The target was a phospholipase A2 from the frog Engystomops pustulosus. The site on it spanned helices and loops and was rich in phenylalanine and leucine, with a few polar and basic side chains among them.

Target sequence: MVLEVLNRRVSDFNFYGCQCGFGFGRQIVDGIDRCCYELRCCMTPFRTDKCRPQEVSFYYTYRNGTITCDDEDKSGCARKSCECAREAVLCFMGQNFSNLNAKYFFLALCDRGRLPC

The binder was an antibody Fv, made up of heavy-chain (HC) and light-chain (LC) variable domains.

Starting sequences: VH: EVQLQESGPSLVKPSQTLSLTCSVTGDTIYVFFWSWIRKFPGNKLEYMGYIDYYGGTLYHPSLKSRISITRDTSKNQHYLQLSSVTTEDTATYYCANVALGYWGEGTLVTVSA VL: DIVLTQSPATLSVTPGDSVSLSCRASQSVRKFLHWYQQKSHESPRLLIKYSSTLESGIPSRFSGSGSGTDFTLSINSVETEDFGMYFCQQLLDYITTFGGGTKLEIK

All structures and binding outcomes described here were computed, not measured. Residues are numbered sequentially along each chain rather than by an antibody scheme, and those without an HC or LC label belong to the target.

In the starting model, the first two HC loops lay against target Phe15, Phe22, Phe24, Phe105 and Phe106, while HC Glu1 and HC Asp27 formed salt bridges with Arg112. The third HC loop and the LC covered much of the stretch from target Leu100 to Leu109.

Step 1 introduced HC p.Ile29Glu, which was predicted to boost binding. The isoleucine, in CDR-H1, had rested against target Phe24, whereas the glutamate found no consistent partner. The contacts did not explain the gain, although an extra negative charge may have suited a loop that lay near Arg112. The replacement was carried forward in the running best.

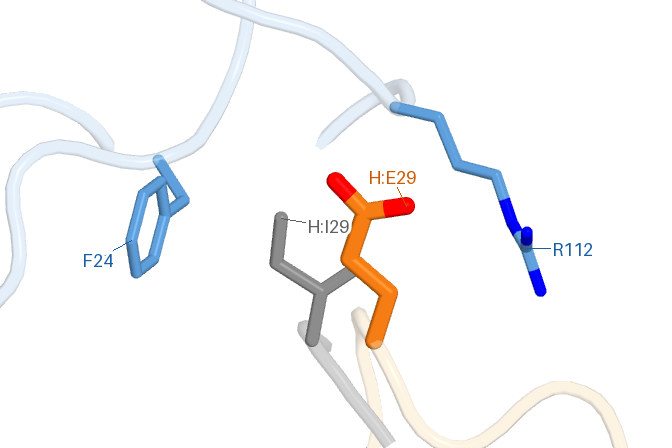
HC p.Ile29Glu with target Phe24 and Arg112, showing the old side chain in gray, the new one in orange and target residues in blue. These views use one predicted model apiece and draw its polar contacts as dashes; a bond that most other predictions lack is treated as absent in the text.

In step 2, LC p.Tyr50Asp was expected to reduce affinity sharply. This CDR-L2 tyrosine had hydrogen-bonded to the backbone of target Leu107 and leaned on Leu109. With aspartate, the binder could not be placed reliably. A short, charged side chain probably could neither reach that backbone nor cover the leucine, and the tyrosine was kept.

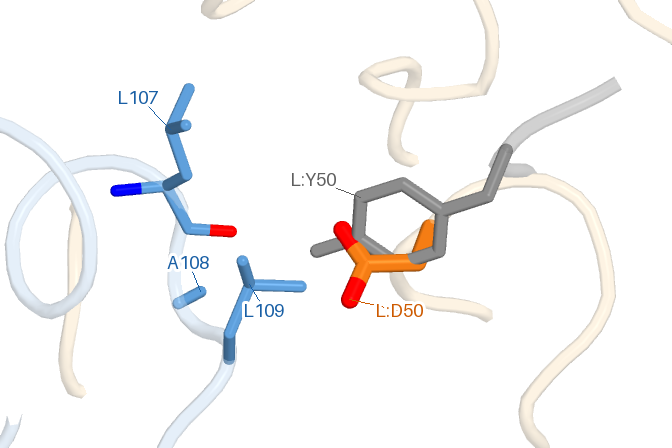
LC p.Tyr50Asp with target Leu107, Ala108 and Leu109.

With LC p.Asp93Trp in step 3, the modelled interaction became much weaker. The aspartate, in CDR-L3, had only grazed target Lys103 and Phe106, yet the tryptophan variant gave no dependable complex. Such marginal contacts did not account for the loss; the large indole may have crowded its neighbors or altered the loop. The replacement was dropped.

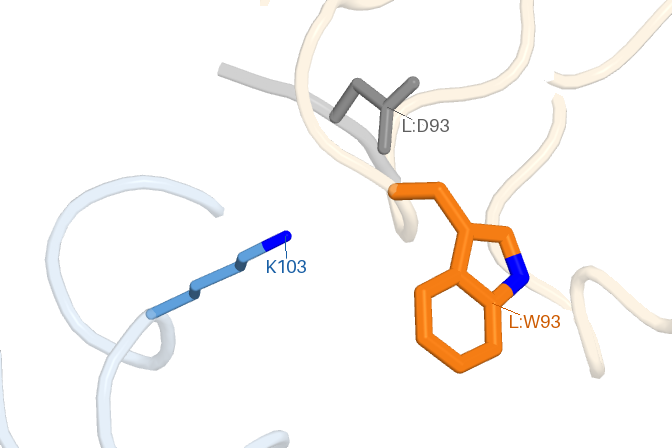
LC p.Asp93Trp with target Lys103.

Step 4, HC p.Ala99Pro, was computed to be unfavorable. The CDR-H3 alanine had sat against target Leu107, and the proline met Phe106 instead. One nonpolar contact was thus traded for another, so the cost may have come from leaving Leu107 or from the constraint that proline places on the backbone. The running best was unchanged.

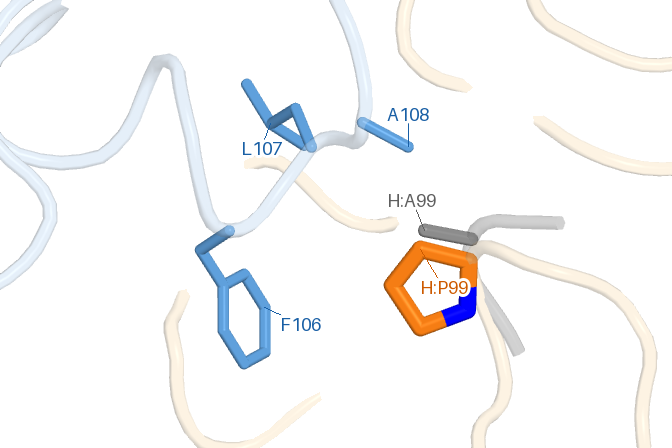
HC p.Ala99Pro with target Phe106, Leu107 and Ala108.

Step 5 combined HC p.Phe32Tyr, HC p.Tyr50Leu and HC p.Tyr54Gly, and was predicted to diminish binding greatly. In CDR-H1, HC Phe32 had touched target Phe24 and Phe105, while in CDR-H2, HC Tyr50 had met Phe106 and HC Tyr54 had met Phe22. No trustworthy arrangement emerged for the variant, which was discarded. Removing two rings that faced phenylalanines was a plausible cause, but the three effects could not be separated.

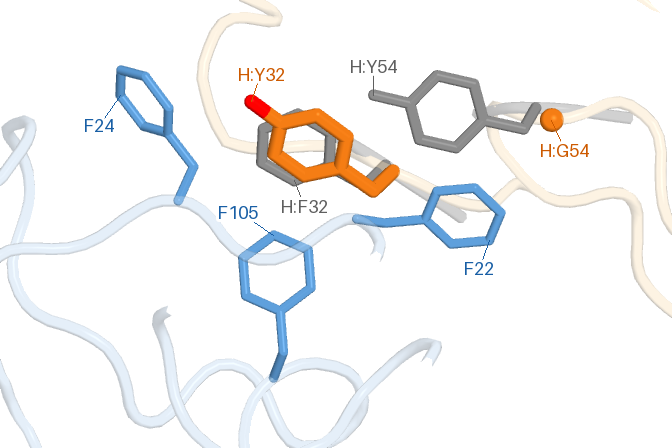
HC p.Phe32Tyr and HC p.Tyr54Gly with target Phe22, Phe24 and Phe105.

In step 6, HC p.Tyr30Ser was computed to be highly unfavorable. The CDR-H1 tyrosine had lain against target Arg112 and hydrogen-bonded to the backbone of Gly113. The serine variant had no well-defined binding position and was not retained. Serine keeps a hydroxyl but lacks both the reach of tyrosine and the flat face that can rest on an arginine, which likely mattered here.

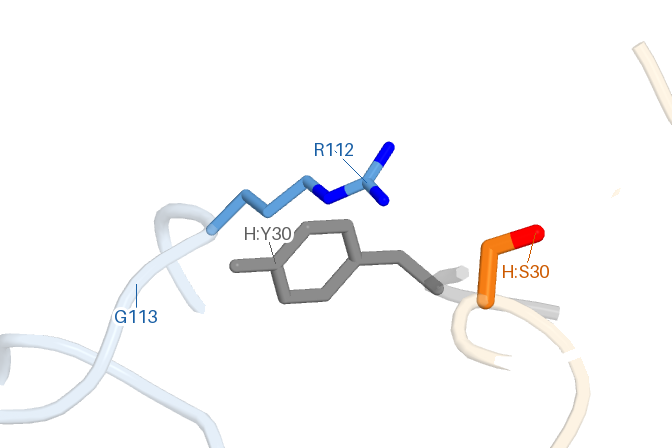
HC p.Tyr30Ser with target Arg112 and Gly113.

Step 7 made HC p.Tyr30Thr at the same position, and a large reduction in affinity was expected. Where tyrosine had engaged target Arg112 and Gly113, threonine again left the placement of the binder uncertain. Its extra methyl group apparently did not compensate for the ring. Together, the two variants suggested that a small hydroxyl-bearing residue was insufficient, and HC Tyr30 stayed.

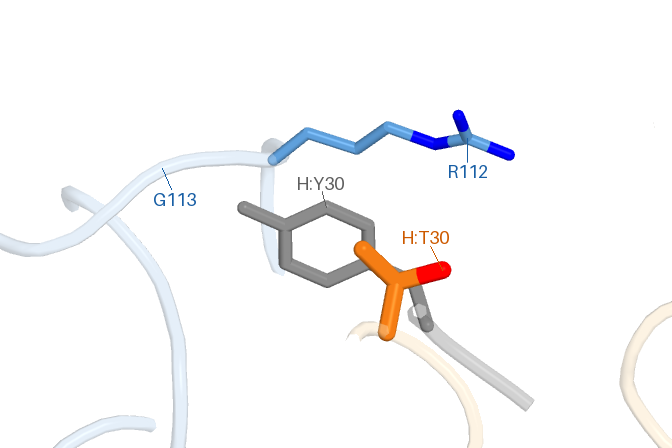
HC p.Tyr30Thr with target Arg112 and Gly113.

Step 8 brought together HC p.Asp27Ala, HC p.Tyr50Gly and LC p.Tyr50Val, and the modelled interaction got weaker. In CDR-H1, HC Ala27 gave up the salt bridge to target Arg112, and HC Gly50 no longer reached Phe106. LC Val50 touched Leu107 and Leu109 but lacked the hydrogen bond to the Leu107 backbone.

The binder also shifted. HC Tyr30 moved from Arg112 and Gly113 to Arg40 and Arg114, HC Glu29 formed a salt bridge with Arg114, and HC Phe32 left Phe105. The new contacts seemingly did not repay the losses, though no single replacement could be blamed. None was kept.

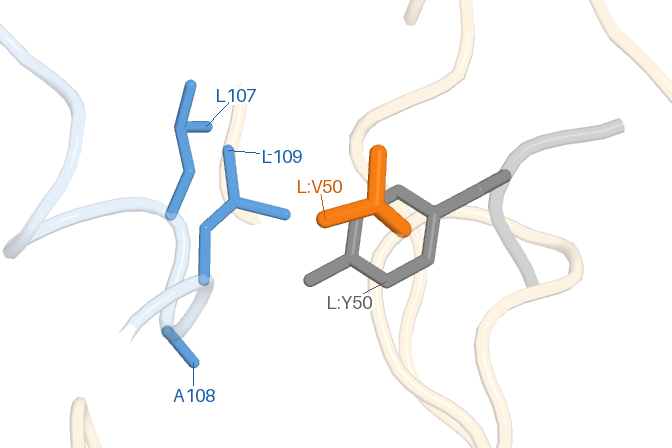
LC p.Tyr50Val with target Leu107, Ala108 and Leu109.

In step 9, HC p.Phe32Tyr, HC p.Tyr54Arg and LC p.Phe32Tyr were together predicted to diminish binding. HC Tyr32 kept target Phe24 and Phe105 and added Phe22. HC Arg54 left Phe22, lay against Asn14, and hydrogen-bonded to Asn14 and the Gly21 backbone. In CDR-L1, LC Tyr32 preserved the contacts with target Leu100 and Leu107. Elsewhere, HC Tyr30 lost its bond to Gly113. These changes offered no clear explanation, although burying more polar groups against a nonpolar surface may have cost more than the new bonds returned. The set was rejected.

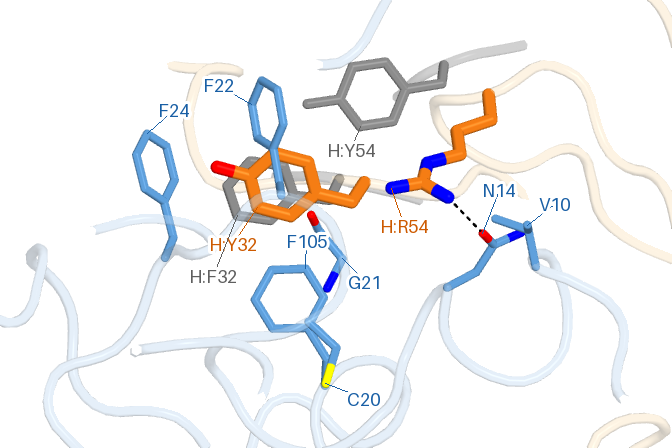
HC p.Tyr54Arg and HC p.Phe32Tyr with target residues including Asn14, Gly21, Phe22, Phe24 and Phe105.

LC p.Tyr94Pro, in step 10, was expected to reduce affinity substantially. The CDR-L3 tyrosine had pressed against both target Lys103 and Phe106, whereas proline only brushed Phe106. An aromatic ring can cover a phenylalanine and the aliphatic part of a lysine at once. Proline probably forfeited that coverage and may also have distorted the loop, and it was not adopted.

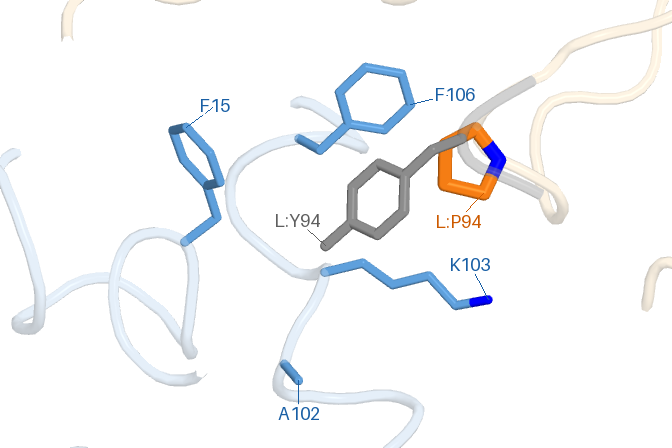
LC p.Tyr94Pro with target Phe15, Ala102, Lys103 and Phe106.

Step 11 comprised HC p.Phe33Thr, LC p.Arg30Val and LC p.Tyr94Glu, and the modelled interaction became far weaker. HC Phe33, in CDR-H1, had nestled among target Phe15, Phe105 and Phe106. LC Arg30, in CDR-L1, had touched target Leu100, and LC Tyr94 had covered Lys103 and Phe106. The new complex could not be modelled with confidence. Losing two aromatic partners of Phe106 may have been responsible, but the individual contributions were unresolved. The running best stood.

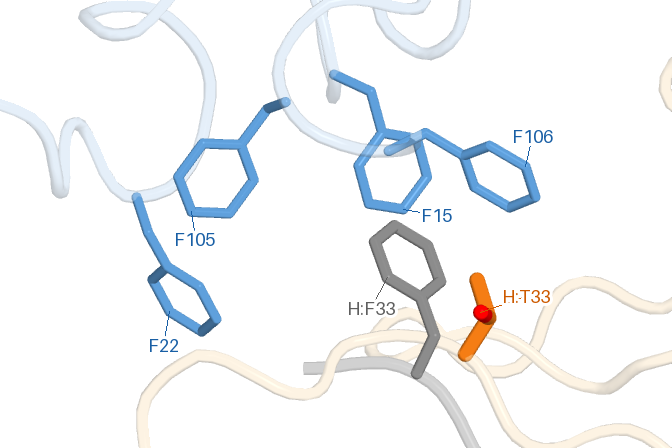
HC p.Phe33Thr with target Phe15, Phe22, Phe105 and Phe106.

In step 12, LC p.Tyr50Trp was computed to be strongly unfavorable. Tryptophan contacted target Leu107 and Leu109 but did not reproduce the tyrosine's hydrogen bond to the Leu107 backbone. Alongside the aspartate and valine variants, this suggested that the position needed a ring of suitable size with a hydroxyl at its tip, and that hydrophobic contact alone was not enough. LC Tyr50 remained.

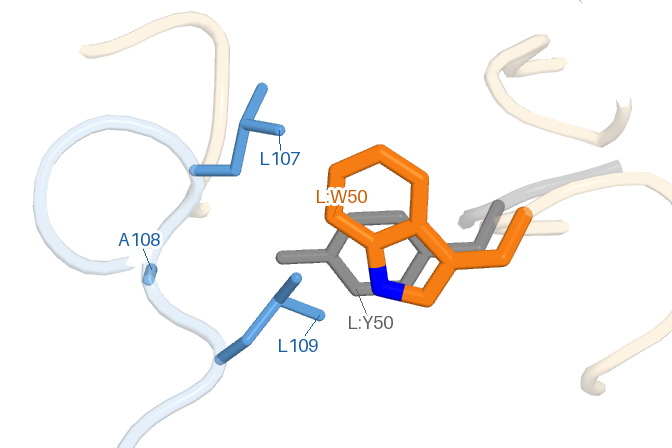
LC p.Tyr50Trp with target Leu107, Ala108 and Leu109.

Step 13 introduced HC p.Asp27Tyr, which was predicted to diminish binding. The salt bridge with target Arg112 gave way to a glancing contact with Phe24. HC Glu29 gained contact with Phe24 and HC Tyr102 hydrogen-bonded to Arg112, but HC Tyr30 lost its bond to Gly113, HC Phe33 left Phe15 and HC Ala99 left Leu107. Either the missing charge or these scattered losses could have caused the decline. The aspartate was retained.

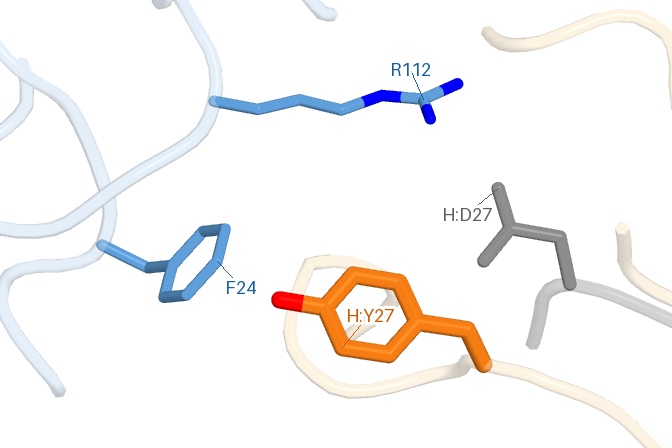
HC p.Asp27Tyr with target Phe24 and Arg112.

For LC p.Tyr94Asp in step 14, reduced affinity was expected. The aspartate formed a salt bridge with target Lys103 but surrendered the tyrosine's packing against Lys103 and Phe106. The penalty was smaller than with proline, consistent with the charge pair recovering only part of what the ring had supplied. The replacement was not carried forward.

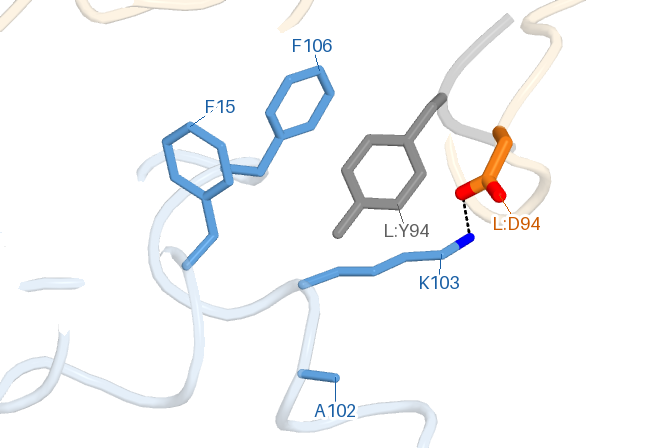
LC p.Tyr94Asp with target Phe15, Ala102, Lys103 and Phe106.

Step 15 combined HC p.Asp52Tyr, LC p.Arg30Lys and LC p.Asp93Tyr, a set computed to be very unfavorable. HC Asp52, in CDR-H2, had lain against target Phe15, LC Arg30 had met target Leu100, and LC Asp93 had skimmed Lys103 and Phe106. The variant yielded no reliable binding geometry and was set aside. As in step 3, a bulky ring had replaced LC Asp93, so crowding was possible, but either of the other replacements could have contributed.

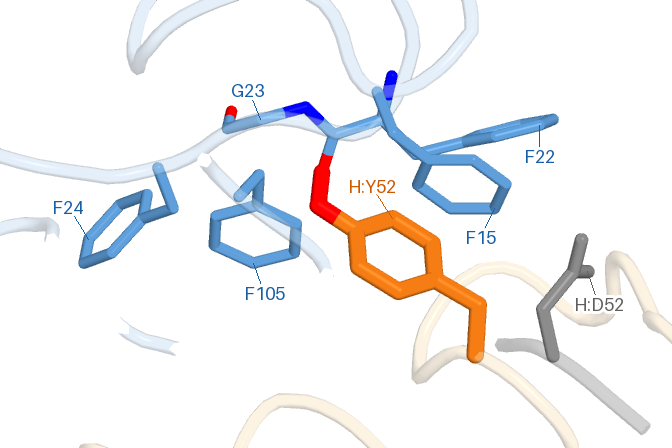
HC p.Asp52Tyr with target Phe15, Phe22, Gly23, Phe24 and Phe105.

In step 16, HC p.Tyr54Phe was expected to enhance affinity. In the running best, this CDR-H2 tyrosine had contacted only target Phe22, whereas phenylalanine lay against Asn14, Gly21 and Phe22. Removing the hydroxyl may have let the ring settle closer without burying a polar group. The hydrogen bond from HC Tyr30 to Gly113 was lost despite the gain, implying that the ring of that residue mattered more than this bond. The variant became the running best.

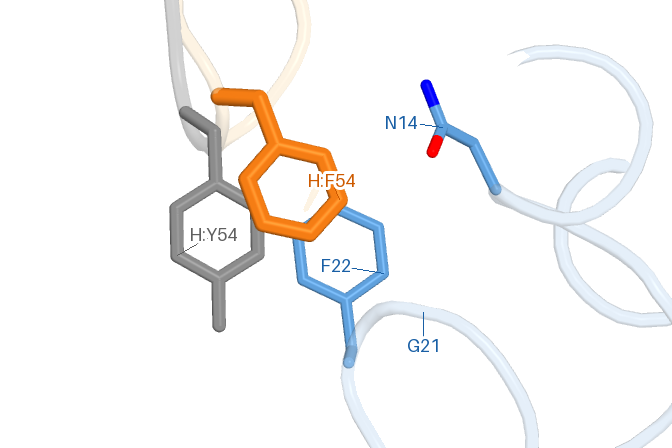
HC p.Tyr54Phe with target Asn14, Gly21 and Phe22.

Step 17 brought together HC p.Phe32Pro, HC p.Leu100Tyr and LC p.Thr96Val, and the modelled interaction got stronger. HC Phe32 had touched target Phe22, Phe24 and Phe105, while HC Pro32 sat against Phe15 and Phe105. In CDR-H3, HC Tyr100 contacted Ala108 as the leucine had. LC position 96, in CDR-L3, made no lasting target contact before or after.

Around them, HC Glu29 gained contact with Phe24, LC Leu91 met Leu107 and HC Tyr102 hydrogen-bonded to Arg112. HC Asp27 lost its salt bridge to Arg112, and HC Phe33 withdrew from Phe15 and Phe105. Proline often packs well against aromatic rings and may have helped the surfaces resettle, but the gain could not be assigned to any one replacement. All three were kept.

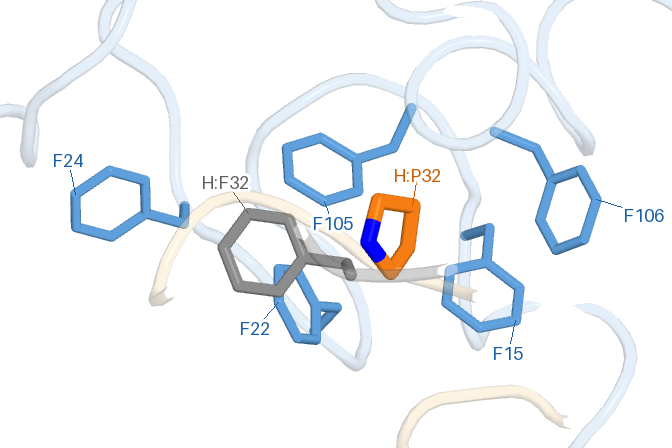
HC p.Phe32Pro with target Phe15, Phe22, Phe24, Phe105 and Phe106.

The design from step 17 was the best overall, carrying HC p.Ile29Glu, HC p.Phe32Pro, HC p.Tyr54Phe, HC p.Leu100Tyr and LC p.Thr96Val. It was predicted to bind far better than the starting Fv, although confidence in its modelled interface was only moderate.

Final sequences: VH: EVQLQESGPSLVKPSQTLSLTCSVTGDTEYVPFWSWIRKFPGNKLEYMGYIDYFGGTLYHPSLKSRISITRDTSKNQHYLQLSSVTTEDTATYYCANVAYGYWGEGTLVTVSA VL: DIVLTQSPATLSVTPGDSVSLSCRASQSVRKFLHWYQQKSHESPRLLIKYSSTLESGIPSRFSGSGSGTDFTLSINSVETEDFGMYFCQQLLDYIVTFGGGTKLEIK

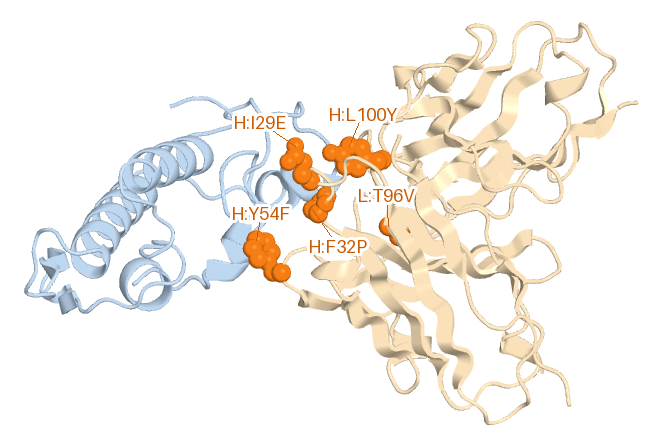
The whole final complex, with the target in pale blue, the binder in pale orange and side chains that differ from the start as orange spheres.

Overall, the predictions favored a binder that met the target's phenylalanines and leucines with well-fitted rings. Single replacements gave the clearest support to three tyrosines: HC Tyr30 against Arg112, LC Tyr50 against Leu109 and bonded to the neighboring target backbone, and LC Tyr94 across Lys103 and Phe106. Phenylalanine was preferred to tyrosine at HC position 54, beside Phe22, and alanine to proline at HC position 99, beside Leu107. HC Phe33 and HC Tyr50 also flanked Phe106, but the evidence for them, as for HC Pro32, HC Tyr100 and LC Val96, came only from combined replacements. Acidic residues were favored at HC positions 27 and 29, although neither formed a salt bridge in the final model.

The predictions disfavored shrinking the three tyrosines, enlarging LC Tyr50 to tryptophan and placing a bulky ring at LC position 93. Designs that exchanged aromatic packing for a new salt bridge or extra hydrogen bonds at LC position 94 or HC position 54 were also computed to bind less well, so polar contacts appeared most useful where the nonpolar coverage was preserved.